Tuning a nanobody against a Thermotoga alkylhydroperoxidase

Target, an alkylhydroperoxidase from an unclassified Thermotoga: MGDFELWRKTFPEVSGAVMRMRNKSFSDGAIPAKYKVLMALLVSVMEKCKPCAQSYYRKALELGATDEEIKEVFEVAITMGACISETWAREVWKYGRNIENQGESCCK

Starting binder, a nanobody: EVQLVESGGGLVQAGESLRLSCAASGSVLRIYWAGWYRQPPGKQREGVAAINAGDKITYAESVKGRFAISKANAKNTVYLQMNSLRPEDTAVYYCKVLDGMNYYWGQGTQVTVSS

Here is the predicted structure of the unmutated complex.
Amino acid sequence: MGDFELWRKTFPEVSGAVMRMRNKSFSDGAIPAKYKVLMALLVSVMEKCKPCAQSYYRKALELGATDEEIKEVFEVAITMGACISETWAREVWKYGRNIENQGESCCK
Amino acid sequence: EVQLVESGGGLVQAGESLRLSCAASGSVLRIYWAGWYRQPPGKQREGVAAINAGDKITYAESVKGRFAISKANAKNTVYLQMNSLRPEDTAVYYCKVLDGMNYYWGQGTQVTVSS
Repeated sequence: MGDFELWRKTFPEVSGAVMRMRNKSFSDGAIPAKYKVLMALLVSVMEKCKPCAQSYYRKALELGATDEEIKEVFEVAITMGACISETWAREVWKYGRNIENQGESCCK
Repeated sequence: EVQLVESGGGLVQAGESLRLSCAASGSVLRIYWAGWYRQPPGKQREGVAAINAGDKITYAESVKGRFAISKANAKNTVYLQMNSLRPEDTAVYYCKVLDGMNYYWGQGTQVTVSS
């Protein structure tokens, strides 16, 4: 019995609920299932979840994603990482300039 | 809940053909990917054939040219046409499907090929 099947038997209500959420969220709708899986791959890379990334990479191929489509997912992930870091760095820099300019030290 | 039932197995002579069916029922939304696997006596389960959502097909080298996988989404059914059967094809055959992001396995159907 695989680890996942043992997990489902051990926690049937919660794991069953997760299975139902996956079926609902990742089926064809306004967004085709392939692109939902590519979104999950992107999230997996951004959140650094190795088992998630491996699973969604395989599922992307199973849903017909091309190598070029998967490469673009990685490009978006890298770009978002840069944007997130830049946004935070700008906030920290702004705060630092305000401390220096306002003289917020208790020593006069 | 997805339920899979394989059928079409049985005892045949070498060189004959069988067609396996795997019918999905219950709360099936769509079969996005399907595969056939087999477990020969005393051996580990091995992949035989798979078809993705874009209808790209892969086969194990040992069955290429003899077996054909297909799916009928309107019937939620996956097929495996097995031609030119050999004694080494003797195994329990299982279907596996991806519906949404969940994999489901069938219970298996026995195929026995006598020489």

The site is mostly helical. One stretch of the target presents Met19, Arg22, Asn23 and Phe26, followed by Asp28 in a loop, and another presents Lys59, Leu61, Glu62 and Leu63. The binder reaches them with its loops CDR1, CDR2 and CDR3, numbered here sequentially along the chain. Every swap is in the binder. Nothing is measured in a lab: all structures and outcomes are computed predictions.

1. Problem: With tryptophan 33 to alanine and aspartate 55 to glycine, is the mutant predicted to bind more tightly than the starting design? Solution: No, more weakly. Trp33 in CDR1 lies against target Glu62, while Asp55 in CDR2 has no lasting contact. The mutant cannot be placed reliably, perhaps because alanine's methyl group cannot replace a broad ring.

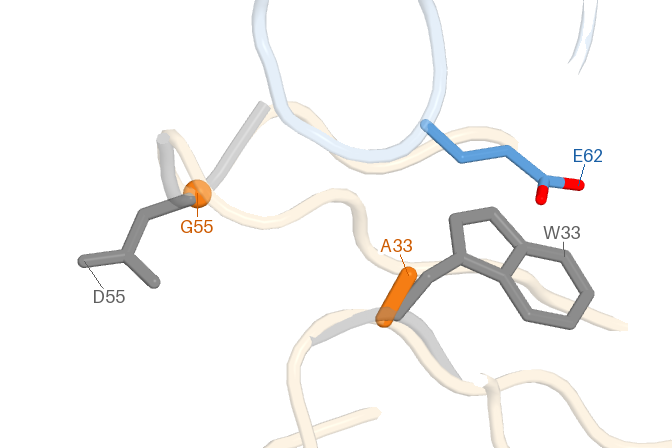
Tryptophan 33 to alanine and aspartate 55 to glycine near target Glu62, with old side chains gray, new ones orange and target residues blue. These views use one predicted model apiece and draw its polar contacts as dashes; only those that persist from model to model count as bonds in the text.

2. Problem: Are glycine 100 to serine, methionine 101 to tryptophan and tyrosine 103 to phenylalanine, all in CDR3, an upgrade or a downgrade? Solution: A predicted downgrade. Gly100 only grazes the target, but Met101 nestles among its Arg22, Phe26, Val37, Tyr56 and Lys59, and Tyr103 hydrogen-bonds to its Glu62. No dependable pose emerges. Rigid tryptophan may not fit where flexible methionine does, and phenylalanine lacks tyrosine's hydroxyl.

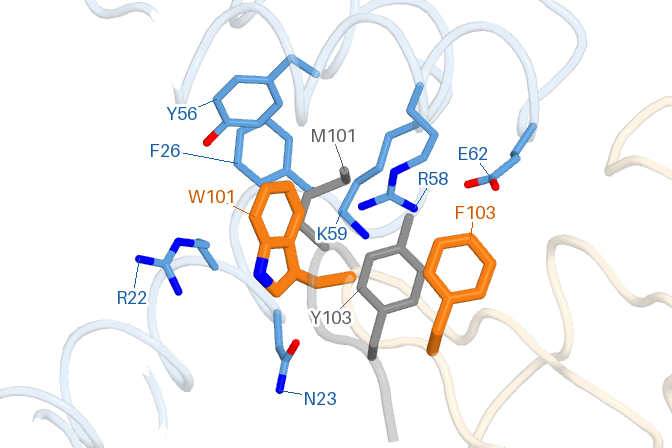
Methionine 101 to tryptophan and tyrosine 103 to phenylalanine, with target Arg22, Phe26, Lys59 and Glu62.

3. Problem: Do asparagine 52 to aspartate and asparagine 102 to tyrosine make an improvement or a regression? Solution: A predicted regression. Asn52 in CDR2 hydrogen-bonds to the backbone of target Leu61 and rests on Glu62. Asn102 in CDR3 bonds to target Arg22, Asn23 and the Met19 backbone. The mutant's placement is uncertain, but aspartate would lose a hydrogen-bond donor and bring negative charge beside Glu62.

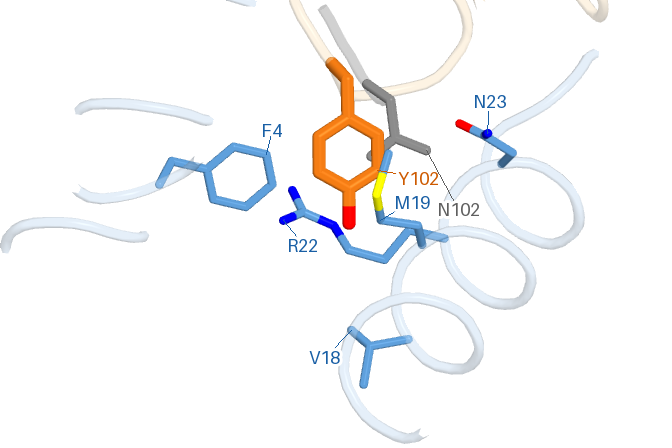
Asparagine 102 to tyrosine, with target Phe4, Met19, Arg22 and Asn23.

4. Problem: Do arginine 30 to glutamine and leucine 98 to isoleucine reduce affinity? Solution: Yes, predicted affinity falls. Arg30 in CDR1 forms a salt bridge with target Asp28, and Leu98 in CDR3 leans on target Lys59. The mutant has no trustworthy pose. Neutral glutamine cannot keep the charge pair, and isoleucine branches differently, so either could be responsible.

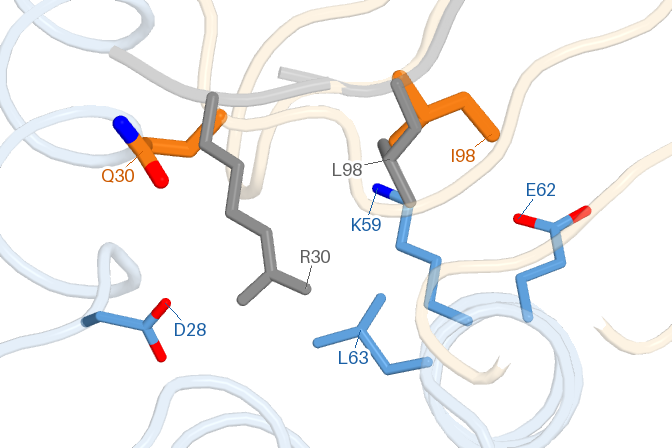
Leucine 98 to isoleucine and arginine 30 to glutamine, laid onto the earlier pose, with target Asp28 and Lys59.

5. Problem: Are tryptophan 33 to tyrosine and tyrosine 104 to leucine positive, negative or null for affinity? Solution: Null, by prediction. Tyr33 covers target Glu62 as tryptophan does, suggesting that either ring serves. Leu104 gives up tyrosine's contacts with target Met19 and Asn23, while binder Met101 gains a backbone hydrogen bond to Asn23. The starting design remains the best so far.

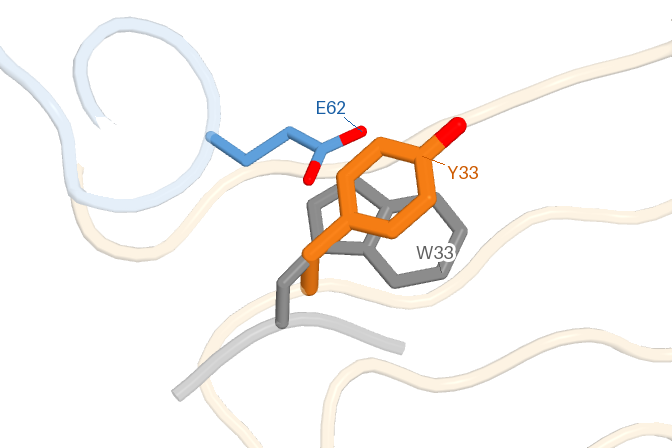
Tryptophan 33 to tyrosine, with target Glu62.

6. Problem: Is binding impaired by arginine 30 to lysine, tryptophan 33 to alanine and asparagine 102 to aspartate? Solution: Yes, modelled binding is impaired. No pose is convincing. Lysine keeps a positive charge for target Asp28, so suspicion falls more on the ring lost from target Glu62 and the acid introduced beside target Met19.

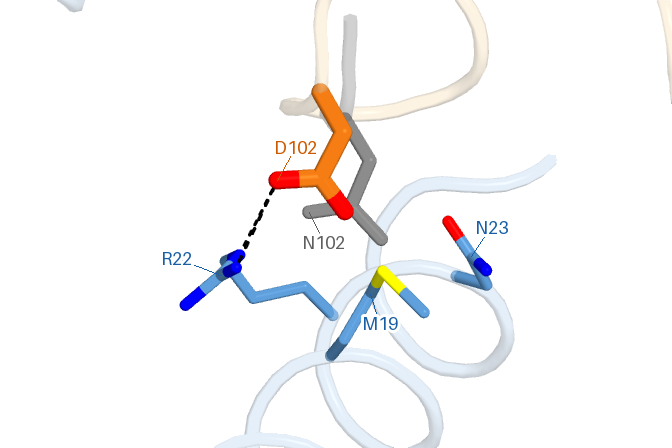
Asparagine 102 to aspartate, with target Met19, Arg22 and Asn23.

7. Problem: Do tyrosine 32 to glycine and asparagine 52 to leucine give tighter binding? Solution: No, weaker binding is predicted. Tyr32 in CDR1 touches target Asp28, Ala33 and Leu63 and bonds to the Asp28 backbone. The mutant finds no reliable position, plausibly because glycine leaves that patch bare and leucine's side chain cannot hydrogen-bond to target Leu61.

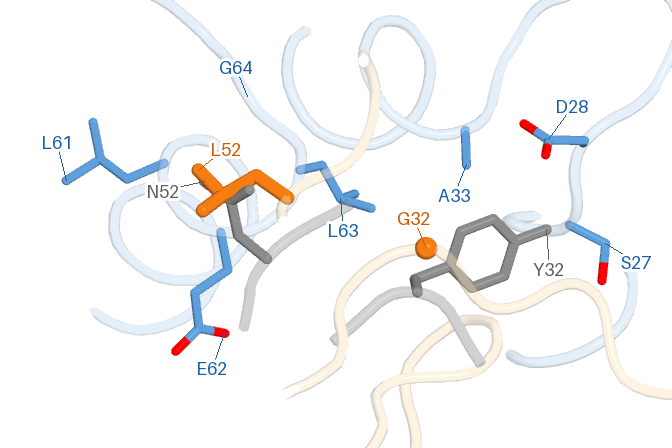
Tyrosine 32 to glycine and asparagine 52 to leucine, with target Asp28, Ala33, Leu61 and Leu63.

8. Problem: Are valine 28 to threonine and asparagine 102 to tyrosine an upgrade or a downgrade? Solution: A predicted upgrade. Binder position 28, in CDR1, has no stable contact either way. Tyr102 keeps a hydrogen bond to target Arg22 and spreads over Phe4, Met19, Arg22 and Asn23. That broader packing probably outweighs the lost hydrogen bonds, and points to Asp52 as the trouble in mutant 3. Both swaps are carried forward.

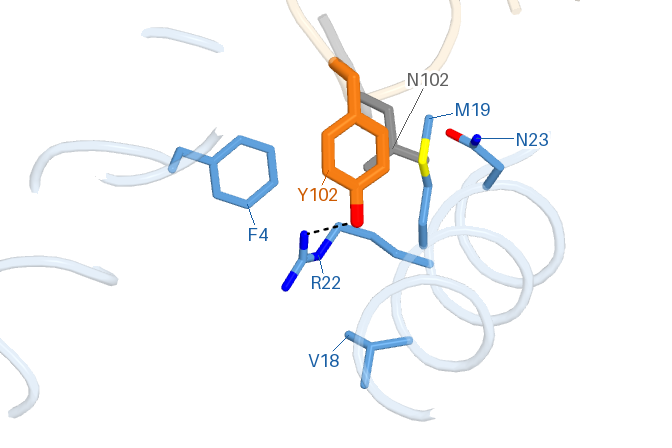
Asparagine 102 to tyrosine, with target Phe4, Met19, Arg22 and Asn23.

9. Problem: Against the new best design so far, are arginine 30 to lysine and tryptophan 33 to glycine an improvement or a regression? Solution: A large predicted regression. The complex cannot be modelled with confidence. Lysine could still pair with target Asp28, but glycine offers target Glu62 no side chain, which seems the likelier cause.

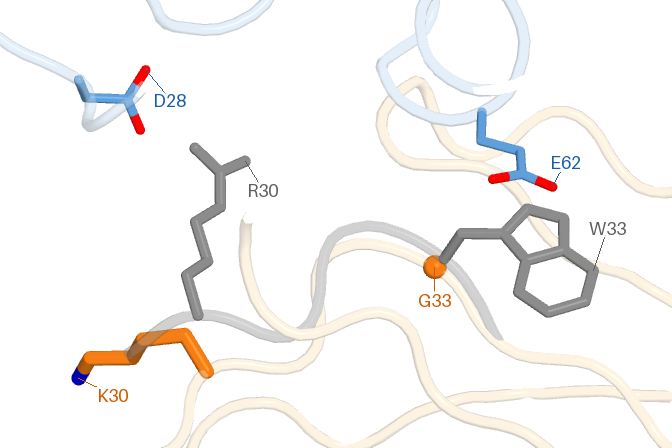
Arginine 30 to lysine and tryptophan 33 to glycine, laid onto the earlier pose, with target Asp28 and Glu62.

10. Problem: Do arginine 30 to lysine, tyrosine 32 to tryptophan and glycine 54 to alanine reduce affinity? Solution: No, predicted affinity rises. Trp32 trades a hydrogen bond with target Asp28 for packing against it, and still covers Ala33 and Leu63. Lys30 only brushes Asp28 here, and position 54 in CDR2 skims target Gly64 before and after. The larger ring may suit this partly hydrophobic patch, though no swap is tested alone. All three are kept.

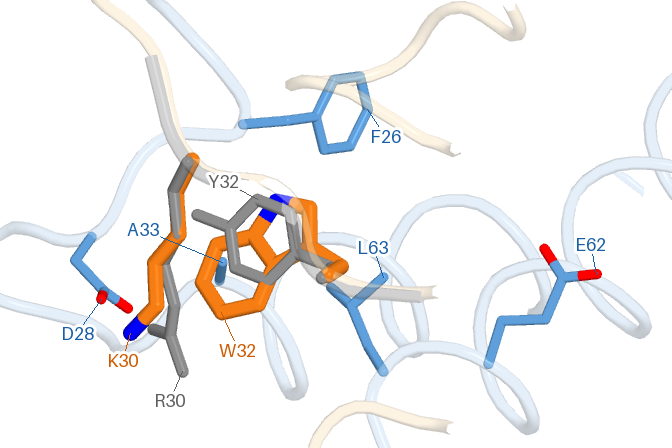
Tyrosine 32 to tryptophan and arginine 30 to lysine, with target Asp28, Ala33 and Leu63.

11. Problem: How do leucine 98 to tryptophan, tyrosine 102 to aspartate and tyrosine 103 to tryptophan rate for affinity? Solution: Strongly negative, the prediction says. No credible pose remains. Aspartate removes the ring that reaches target Phe4 and Met19, and two tryptophans may crowd target Lys59.

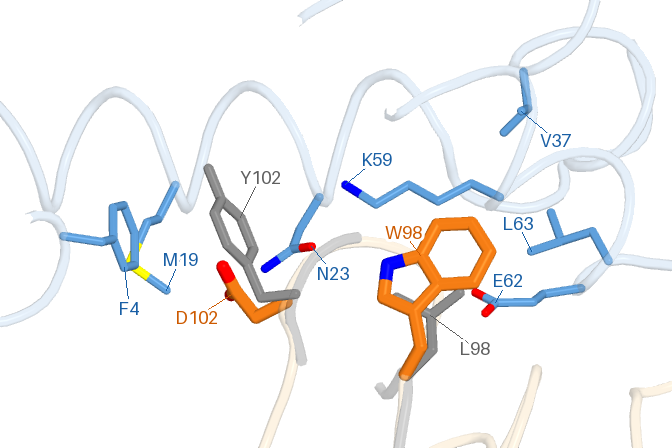
Tyrosine 102 to aspartate and leucine 98 to tryptophan, laid onto the earlier pose, with target Phe4, Met19 and Lys59.

12. Problem: Is binding impaired by aspartate 55 to glycine and aspartate 99 to leucine? Solution: Not at all; predicted binding is enhanced. Position 55 still makes no lasting contact, and position 99 in CDR3 still only grazes target Asn23, so the contacts do not explain the gain. Both swaps are kept, and Gly55 now looks an unlikely culprit in mutant 1.

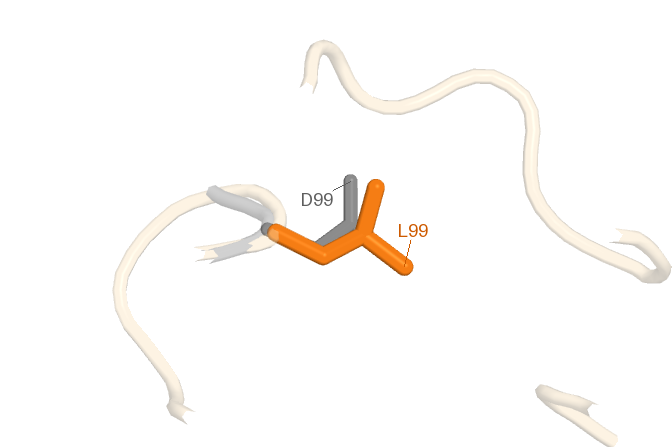
Aspartate 99 to leucine, with no target residue near enough to draw.

13. Problem: Do asparagine 52 to tryptophan, tyrosine 103 to glycine and tyrosine 104 to aspartate tighten binding? Solution: No, predicted binding is far weaker. The mutant cannot be positioned with any certainty. Tyr104 by now hardly meets target Met19, so the likelier losses are Asn52's bond to target Leu61 and Tyr103's hold on target Lys59 and Glu62.

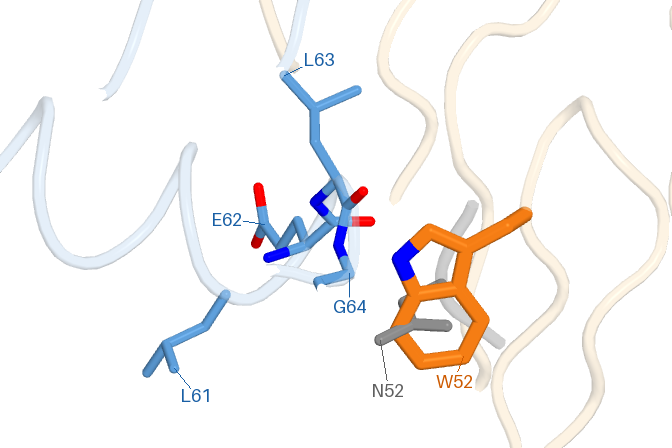
Asparagine 52 to tryptophan, with target Leu61, Glu62, Leu63 and Gly64.

14. Problem: Are tryptophan 33 to asparagine and tyrosine 104 to isoleucine an upgrade or a downgrade? Solution: A steep predicted downgrade. The pose is again unresolved. Since the similar Leu104 is tolerated in mutant 5, the missing ring against target Glu62 is the stronger suspect.

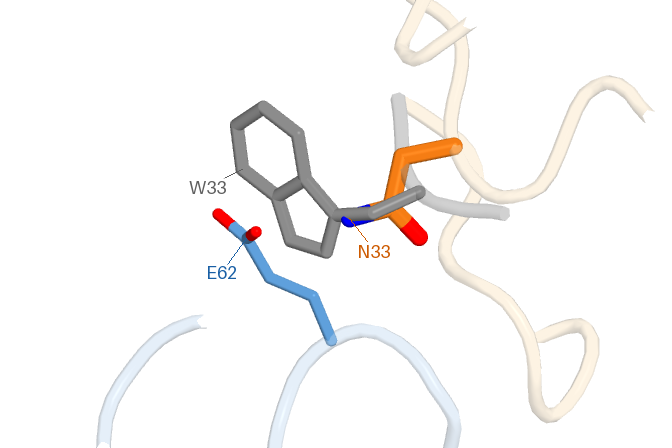
Tryptophan 33 to asparagine, with target Glu62.

15. Problem: Do leucine 99 to isoleucine and glycine 100 to leucine bring an improvement or a regression? Solution: A major predicted regression. Both original residues just skim target Asn23. Ile99 loses that touch, while Leu100 presses on target Asn23 and Ser27. Meanwhile binder Leu29 loses target Asn23, and binder Leu98 loses target Lys59. A side chain at 100 may disturb a loop shape that glycine allows.

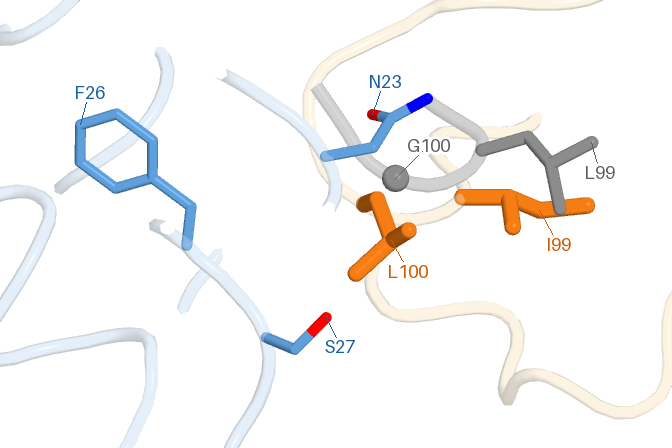
Glycine 100 to leucine and leucine 99 to isoleucine, with target Asn23, Phe26 and Ser27.

16. Problem: Do leucine 98 to serine, tyrosine 103 to lysine and tyrosine 104 to leucine reduce affinity? Solution: Yes, predicted affinity drops sharply. Ser98 hydrogen-bonds to target Glu62 and Lys103 forms a salt bridge with it, but both stop packing against target Lys59, and Leu104 makes no steady contact. Lys103 also sits near the target's positive Arg58 and Lys59. Binder Met101 slips from target Val37, and binder Tyr102 from target Phe4. Repulsion and lost packing probably outweigh the new bonds.

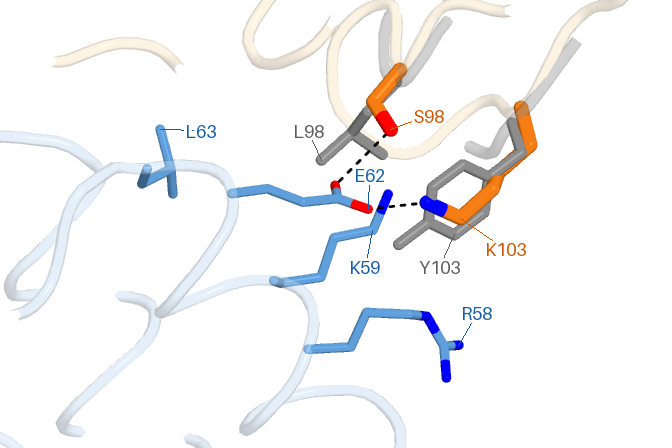
Tyrosine 103 to lysine and leucine 98 to serine, with target Arg58, Lys59 and Glu62.

17. Problem: How do alanine 53 to threonine, leucine 99 to methionine and tyrosine 102 to glutamine rate for affinity? Solution: Strongly negative, as computed. Thr53 in CDR2 keeps alanine's contacts and adds a hydrogen bond to the target's Glu62 backbone, while Met99 loses a faint touch on target Asn23. Gln102 retains only target Met19, and binder Met101 loses its backbone bond to target Lys59. Losing the ring at 102 is probably the main cost.

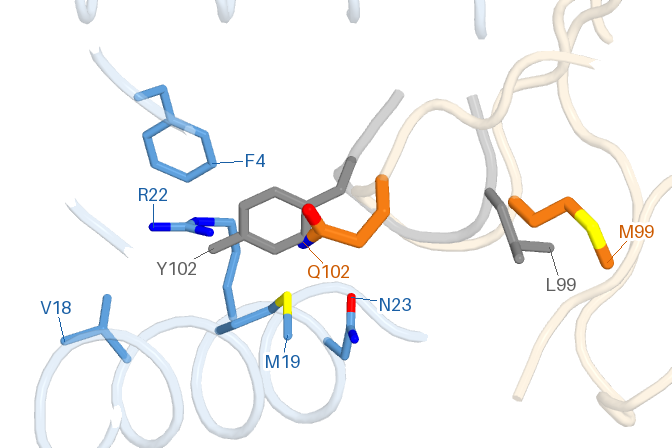
Tyrosine 102 to glutamine and leucine 99 to methionine, with target Phe4, Met19, Arg22 and Asn23.

The best design overall is mutant 12, predicted to bind far better than the start, with a confidently modelled interface. It carries Thr28, Lys30, Trp32, Ala54, Gly55, Leu99 and Tyr102.

Final binder: EVQLVESGGGLVQAGESLRLSCAASGSTLKIWWAGWYRQPPGKQREGVAAINAAGKITYAESVKGRFAISKANAKNTVYLQMNSLRPEDTAVYYCKVLLGMYYYWGQGTQVTVSS

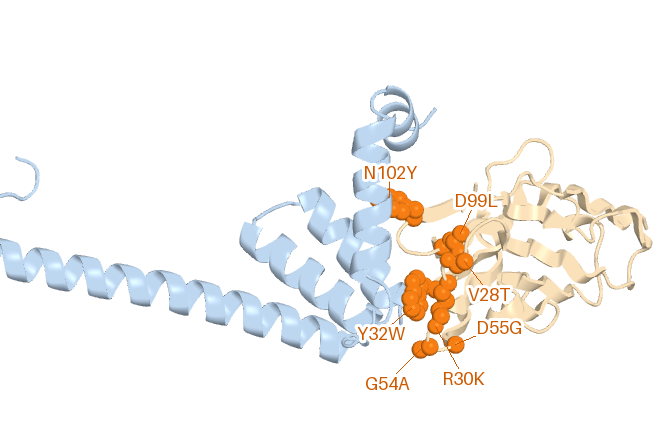
The whole final complex, with the target pale blue, the binder pale orange and side chains that differ from the start as orange spheres.

What does this target want? The predictions favor aromatic rings at four binder positions: tryptophan at 32 over target Ala33 and Leu63, tryptophan or tyrosine at 33 against Glu62, tyrosine at 102 across Phe4, Met19, Arg22 and Asn23, and tyrosine at 103 on Lys59 and Glu62. They favor keeping binder Met101 among target Arg22, Phe26, Val37 and Leu63, binder Leu98 on target Lys59, and binder Asn52 and Ala53 bonded to the target backbone. A positive residue at binder position 30 suits target Asp28, with which Lys30 forms a salt bridge in the final model.

Because the swaps come in groups, the warnings are inferences. The predictions disfavor a small side chain at binder position 33, replacing Asn52 or Gly100, aspartate or glutamine at 102, and positive charge at 103. Above all, they argue against trading broad packing for an extra hydrogen bond or salt bridge.